# Substitutions in a minibinder against a small secreted Penicillium protein

The target was a small secreted protein from Penicillium, or possibly one domain of it.

Target sequence: MQISQLLLATGLFASSIFAAPIANSDWTIRDMKRVCNSENTSCTWTFGIDSGSGITDCTYVVEADDASHADGGLSKCGEYSVSSGWSGQFDPTNGFTTFSVVNDETRQQIWPGYEDSQLVSGEVVKPDQSYPPTALP

Starting minibinder: SRLEELLERLREKSEELDRLFEEYYEAVEEYRRLEREAPGNLEESEAELERMKQDIFRVHMQVMDIIYEIEAVLASQ

A model of the two together, with the target as the first chain:
Amino acid sequence: MQISQLLLATGLFASSIFAAPIANSDWTIRDMKRVCNSENTSCTWTFGIDSGSGITDCTYVVEADDASHADGGLSKCGEYSVSSGWSGQFDPTNGFTTFSVVNDETRQQIWPGYEDSQLVSGEVVKPDQSYPPTALP
Amino acid sequence: SRLEELLERLREKSEELDRLFEEYYEAVEEYRRLEREAPGNLEESEAELERMKQDIFRVHMQVMDIIYEIEAVLASQ
Repeated sequence: MQISQLLLATGLFASSIFAAPIANSDWTIRDMKRVCNSENTSCTWTFGIDSGSGITDCTYVVEADDASHADGGLSKCGEYSVSSGWSGQFDPTNGFTTFSVVNDETRQQIWPGYEDSQLVSGEVVKPDQSYPPTALP
Repeated sequence: SRLEELLERLREKSEELDRLFEEYYEAVEEYRRLEREAPGNLEESEAELERMKQDIFRVHMQVMDIIYEIEAVLASQ
């Protein structure tokens, strides 16, 4: 009786500890594409967020003068919070856009990055890019 | 204060980003030397430049995230 109760309690804790290794499997940003209007006042980013538990489709819109070189604000895509920034410090003629993609439930994050030259003609970026997630504090 | 803490983090991360750019520019110069001297052996240098770009992307957005957080704190005052 008492041994069985101890085994049940120990078994519950052991079962929780023995959950399969939580691989911090890389998240993959699938089919990234940016399409800007002719005035470059609106750029629409479309991509899938694949953290291994399914793909969340995201449409992320940046509206600004010179929108392809602008910082984007915080937006929600399903369980993810997404924001972006552009920098020409690397090369003013071929800058890059970096995203922050946060899973609001698990508190994990990646920082996908794309150079302007990867986004020309609004074509889908290939190959898809993968990133190891980092736990937030 | 929260704002003072964020400003210190911003300074530290901005300095880290500057160092990463400096290291990257130096690595590009080394790549250029290899192009001249050993063009059949560029694969490792190309991989290193790509890893350095990924580090730059990560730290760049960490800087942007701090800036956004500062803006939110200021807006709540």

All structures and effects on binding were computed with a model, and none was measured.

## Helix 2 near target W111 and Y131

Design 1 introduced R58Q/Q62L into helix 2 of the binder, and predicted binding was essentially unchanged. Q58 lay against target W111 as R58 had, while L62, like Q62, only grazed that ring. Binder Y25 gained a contact with target F90. The arginine's charge therefore appeared dispensable, at least in this pairing. The starting design remained the current lead.

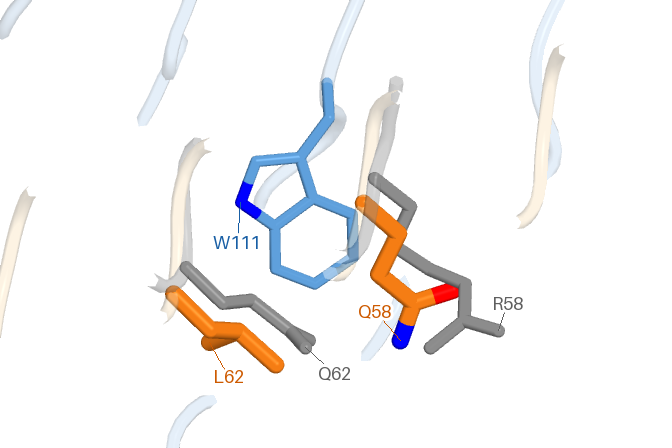
Binder R58Q/Q62L beside target W111, with old side chains in gray, new ones in orange and target residues in blue. Here and below, any dashes link polar atoms that lie close in one sampled model; a bond that most other predictions lack is treated as absent in the text.

Design 2, with Q54S, performed about as well as the current lead in silico. Q54, in helix 2, had made only marginal contact with target Y131, and the shorter serine had no consistent partner. Binder F57 picked up a contact with target T98. The glutamine probably contributed little, and the substitution was not adopted.

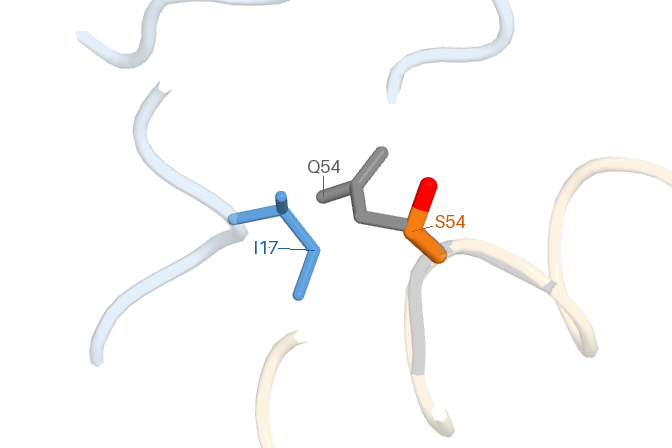
Q54S with target I17, the old binder superimposed on the new pose.

## Helix 1 and the middle of helix 2

Design 3 carried F21L/S45A and was predicted to improve binding. In helix 1, F21 had rested against target Q89, F90 and F96, and the smaller leucine kept only the first two. Position 45, in helix 2, had no steady partner as either serine or alanine. Elsewhere, binder D18 gained a hydrogen bond to target Q89, and binder Y25 and F57 gained contacts with target F90 and T98, respectively. Leucine may have let its neighbors settle closer, or alanine may have stabilized the helix, but neither was tested alone. This design became the current lead.

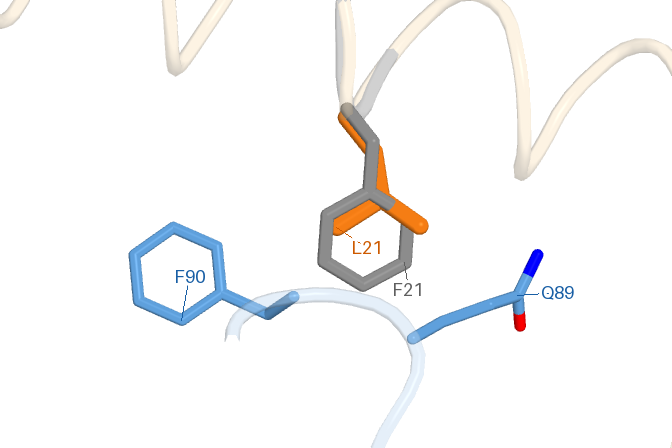
F21L with target Q89 and F90, the old binder superimposed on the new pose.

In design 4, F57R reduced predicted binding. F57, in helix 2, had covered a largely nonpolar patch formed by target F96, T98, W111 and G113, and the arginine variant could not be placed with confidence. In this background, a flexible, charged side chain apparently failed to replace the ring's packing. F57 was retained.

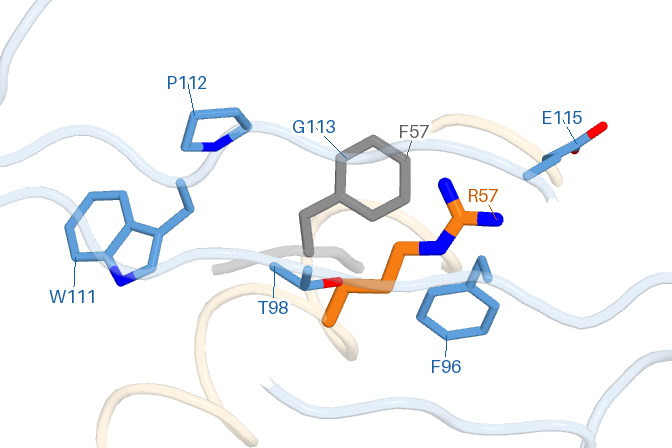
F57R among target F96, T98, W111, P112, G113 and E115.

Design 5, with R58L, was far less likely to bind, by the model. R58 had leaned against target W111, and no reliable pose emerged with leucine. Since glutamine had been tolerated in design 1, this position may suit a polar side chain with an unbranched stem, although the contacts alone did not explain so large a loss. R58 was kept.

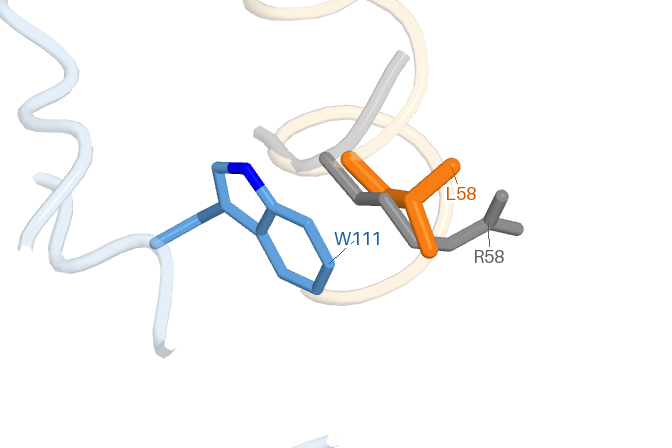
R58L beside target W111, the variant superimposed on the earlier design's pose.

H60N/M64N, in design 6, was predicted to impair binding severely. On helix 2, H60 had contacted target G85, W86, S87, F96 and T98 and formed a hydrogen bond with T98, while M64 had lain against target D71 and G85. The model found no dependable arrangement for the variant. Two short amides probably could not fill the same space against the target's strands, but their individual effects were not separated. Both were discarded.

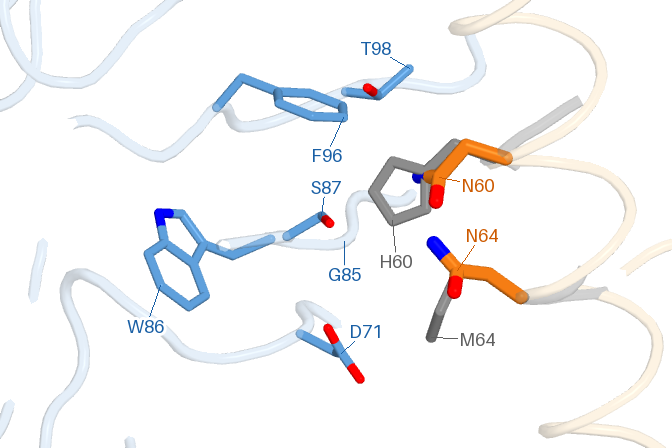
H60N/M64N with target D71, G85, W86, S87, F96 and T98, the variant superimposed on the earlier design's pose.

Design 7 combined Y24V/R58L and underperformed the current lead by a wide margin in silico. Y24, in helix 1, had no consistent target contact in that lead, whereas R58 touched target W111. The variant's pose was uncertain. Because R58L alone had caused a large loss, the result said little about valine at position 24, and the lead stayed as it was.

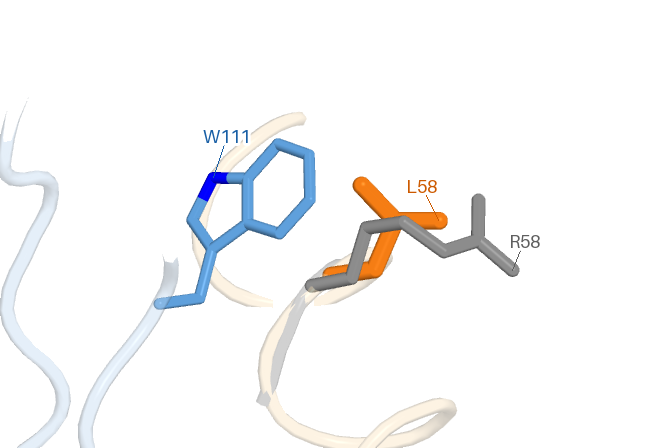
R58L beside target W111, the variant superimposed on the earlier design's pose.

## Aromatic positions along both helices

Design 8 introduced Y68F toward the C-terminal end of helix 2, and predicted binding was improved. The tyrosine had formed hydrogen bonds to the backbone of target G72 and S84. Phenylalanine, lacking the hydroxyl, instead rested against target S83. Those bonds may not have repaid the cost of removing water from the hydroxyl, leaving a plain ring the better fit. Y68F was carried forward in the new lead.

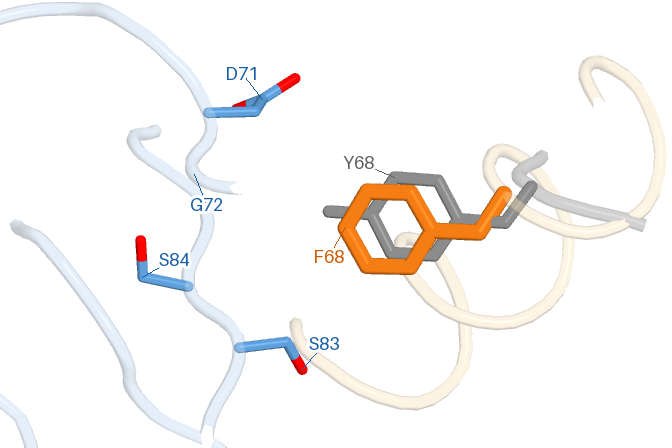
Y68F with target D71, G72, S83 and S84.

With Y25F/F57I, design 9 was much less likely to bind, by the model. Binder Y25, in helix 1, had contacted target F90, and F57 had contacted target F96, T98 and G113. No trustworthy pose was obtained. Isoleucine is shorter than phenylalanine and branches near the backbone, so it may have covered the patch poorly, though loss of the Y25 hydroxyl could also have mattered. Neither substitution was kept.

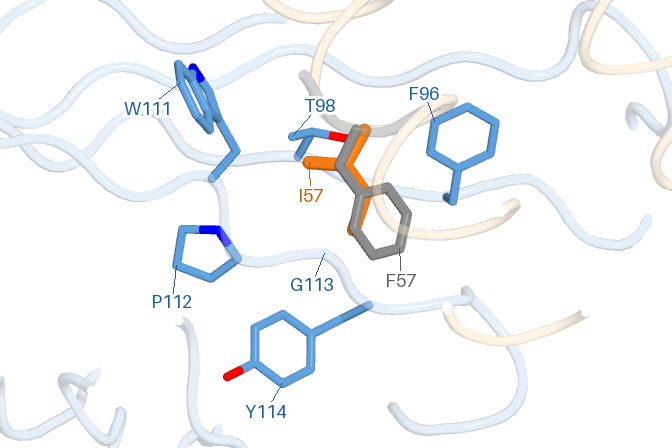
F57I with target F96, T98, W111, P112, G113 and Y114, the variant superimposed on the earlier design's pose.

Design 10, carrying Y24L, outperformed the current lead in silico. Y24 had only brushed target E115. With leucine, the pose shifted and position 24 settled against L12 and F13, in a loop near the target's N terminus. A fully nonpolar side chain plausibly suited these two hydrophobic residues better than one ending in a hydroxyl. This design became the current lead.

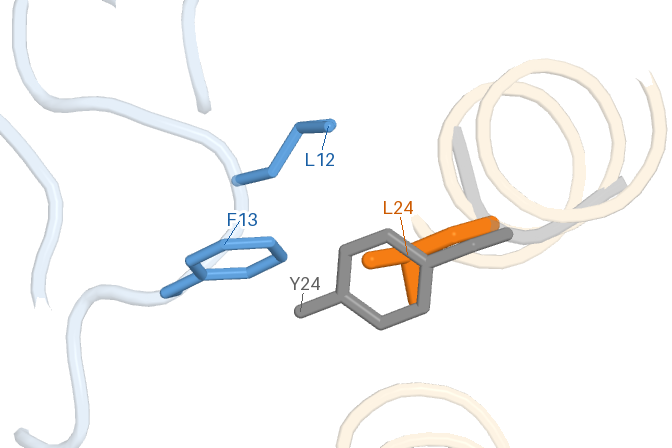
Y24L with target L12 and F13, the old binder superimposed on the new pose.

Design 11 applied F57R to this lead, and predicted binding was sharply reduced. F57 now touched target F13 as well as F96, T98, W111 and G113, and the arginine variant again lacked a credible pose. The additional aromatic neighbor may have made the ring harder to replace than in design 4. The lead kept F57.

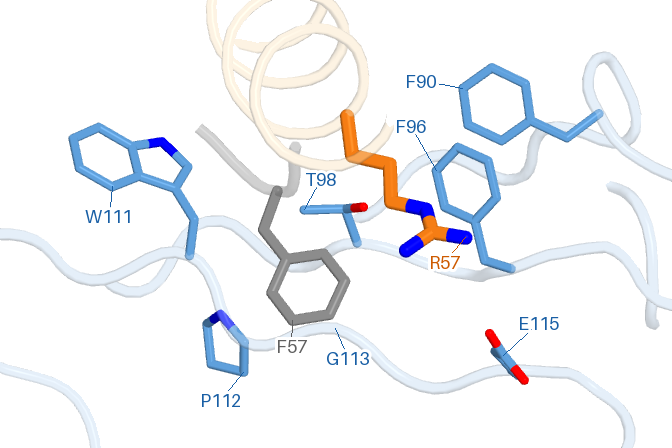
F57R among target F90, F96, T98, W111, P112, G113 and E115.

## The target's Q89 loop and neighboring strands

L21I, in design 12, was predicted to impair binding. In the current lead, binder L21 reached target Q89, F90 and F96, whereas isoleucine touched only Q89 and F90. The two side chains are the same size, so the loss probably reflected shape, with isoleucine carrying its bulk closer to the helix. L21 was retained.

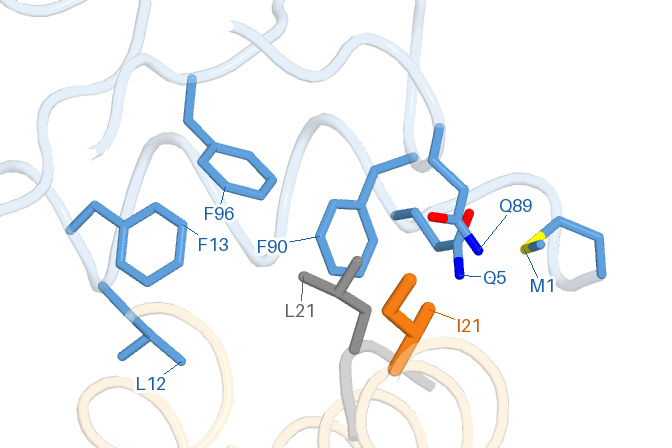
L21I with target M1, Q5, L12, F13, Q89, F90 and F96.

Design 13 contained D18P and fell far short of the current lead in silico. Binder D18 had formed a hydrogen bond with target Q89, and the proline variant could not be positioned reliably. Proline cannot make that side-chain bond and also lacks the backbone NH that a helix relies on, so it may have distorted helix 1 as well. It was rejected.

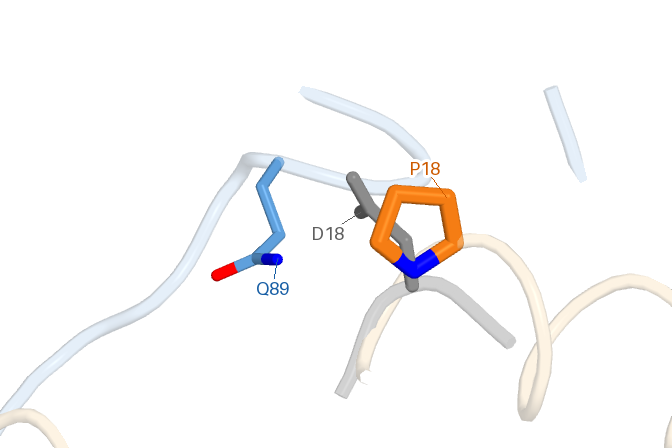
D18P beside target Q89, the variant superimposed on the earlier design's pose.

In design 14, M61H greatly reduced predicted binding. M61, in helix 2, had nestled among target S84, T98, F99, S100 and W111, all on strands. With histidine, the model gave no convincing complex. A flexible methionine can conform to such a surface, which a rigid, more polar ring probably could not do. M61 was kept.

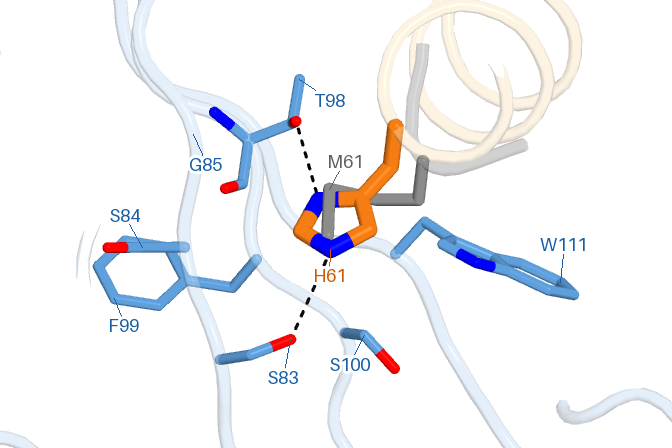
M61H among target S83, S84, G85, T98, F99, S100 and W111.

## The target's L12–F13 loop and aromatic patch

Design 15, with S14T/K53R, was less likely to bind, by the model. In helix 1, position 14 kept its backbone hydrogen bond to target Q89. In helix 2, K53 had touched only target F13, whereas arginine contacted L12, F13 and S15 and formed hydrogen bonds to the backbone of L12 and F13. These added contacts did not account for the decline, which could not be assigned to either substitution. The lead was unchanged.

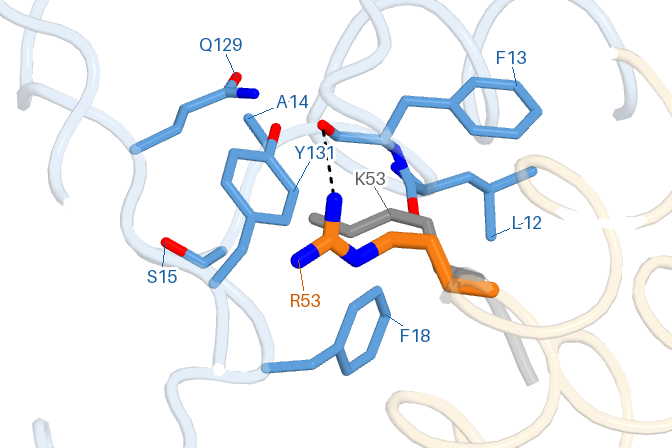
K53R with target L12, F13, A14, S15, F18, Q129 and Y131.

L24F, in design 16, left predicted binding about the same. Phenylalanine lay against target L12 and F13 just as leucine had, suggesting that this spot accepted either nonpolar side chain and gained nothing from extra bulk. The current lead kept L24.

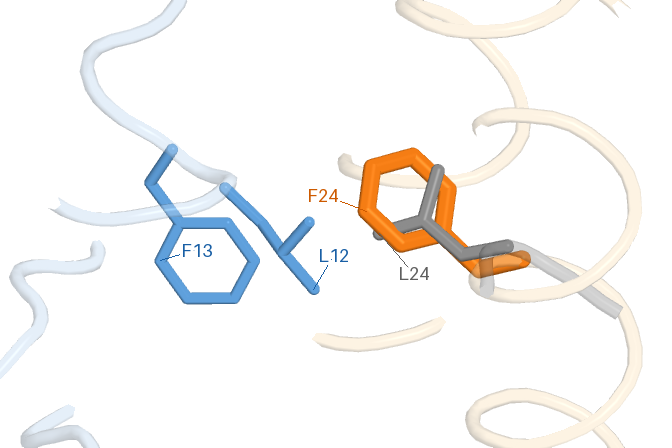
L24F beside target L12 and F13.

Design 17 paired K53S/F57M and was predicted to impair binding strongly. Binder K53 and F57 had both contacted target F13, with F57 also spanning F96, T98, W111 and G113. The variant's placement was unreliable. Shortening the lysine and removing the ring may together have left F13 poorly supported, but their contributions were not resolved. Neither was adopted.

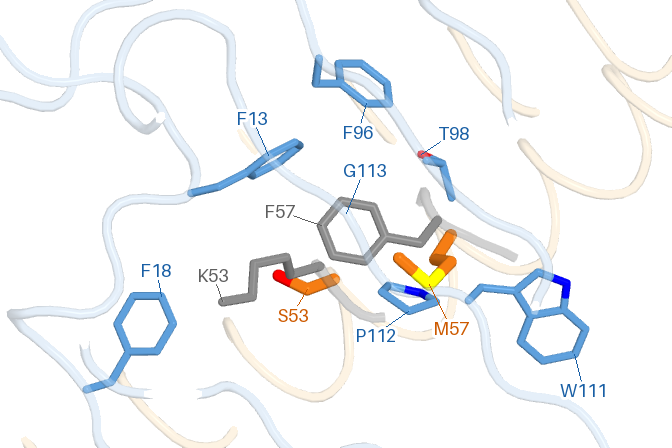
K53S/F57M with target F13, F18, F96, T98, W111, P112 and G113, the variant superimposed on the earlier design's pose.

Design 18 carried L21F/F57R and outperformed the current lead in silico. The restored F21 contacted target Q89, F90 and F96, as L21 had. R57 gave up the phenylalanine's contacts with target F13, F96 and G113, kept those with T98 and W111, reached Y131 and formed a hydrogen bond to the W111 backbone. The pose shifted, with binder K53 gaining target L12 and binder I56 losing target F96.

This design differed from design 11 only at position 21, so the predicted benefit of having R57 depended on F21. The larger ring may have secured target F96 while arginine turned toward W111 and Y131. L21F was not tested alone in this lead. Both substitutions were kept.

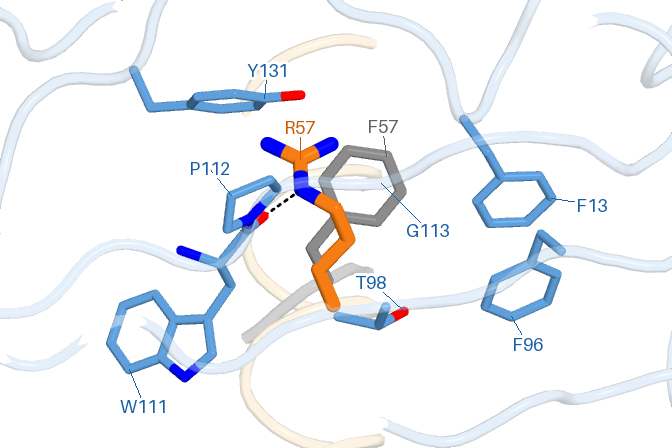
F57R among target F13, F96, T98, W111, P112, G113 and Y131.

## The resulting interface

Design 18 was the best overall, with a confidently modelled interface and predicted binding far better than that of the starting design. Its net substitutions were Y24L/S45A/F57R/Y68F.

Final sequence: SRLEELLERLREKSEELDRLFEELYEAVEEYRRLEREAPGNLEEAEAELERMKQDIRRVHMQVMDIIFEIEAVLASQ

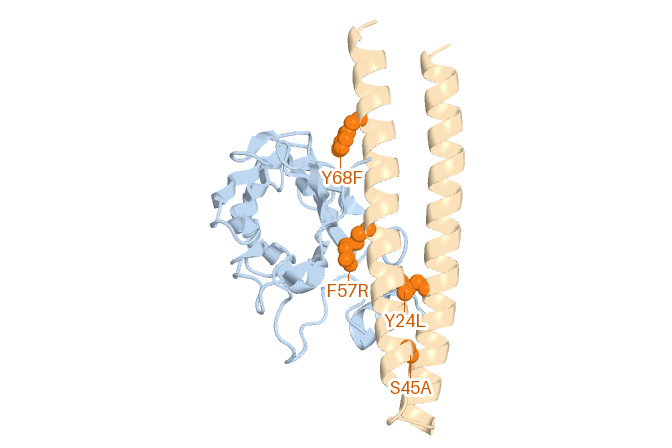
The whole final complex, with the target in pale blue, the binder in pale orange and side chains that differ from the start as orange spheres.

On helix 1, the predictions favored a hydrogen-bonding D18 facing target Q89 and a large nonpolar residue at position 21 against target F90 and F96. Leucine served alongside F57, but R57 was favored only with F21. Position 24 suited leucine or, in the F57 background, phenylalanine. In the final pose, L24 lay against target F90, while binder V28, R32, K53 and I56 engaged the target's N-terminal region at L6 and G11–F13.

On helix 2, the predictions favored retaining H60, with its hydrogen bond to target T98, and the flexible M61 and M64 along the target's strands. Position 57 called for either phenylalanine over the nonpolar patch or, with F21, arginine reaching target W111 and Y131. Position 58 suited a long polar side chain beside W111, and position 68 an aromatic ring without a hydroxyl near target G72 and S83.

The model disfavored D18P, L21I, R58L, M61H, and F57R alongside L21, as well as the pairs H60N/M64N, Y25F/F57I, K53S/F57M and S14T/K53R. Additional hydrogen bonds did not reliably improve predicted binding, and positions 21 and 57 were best chosen together.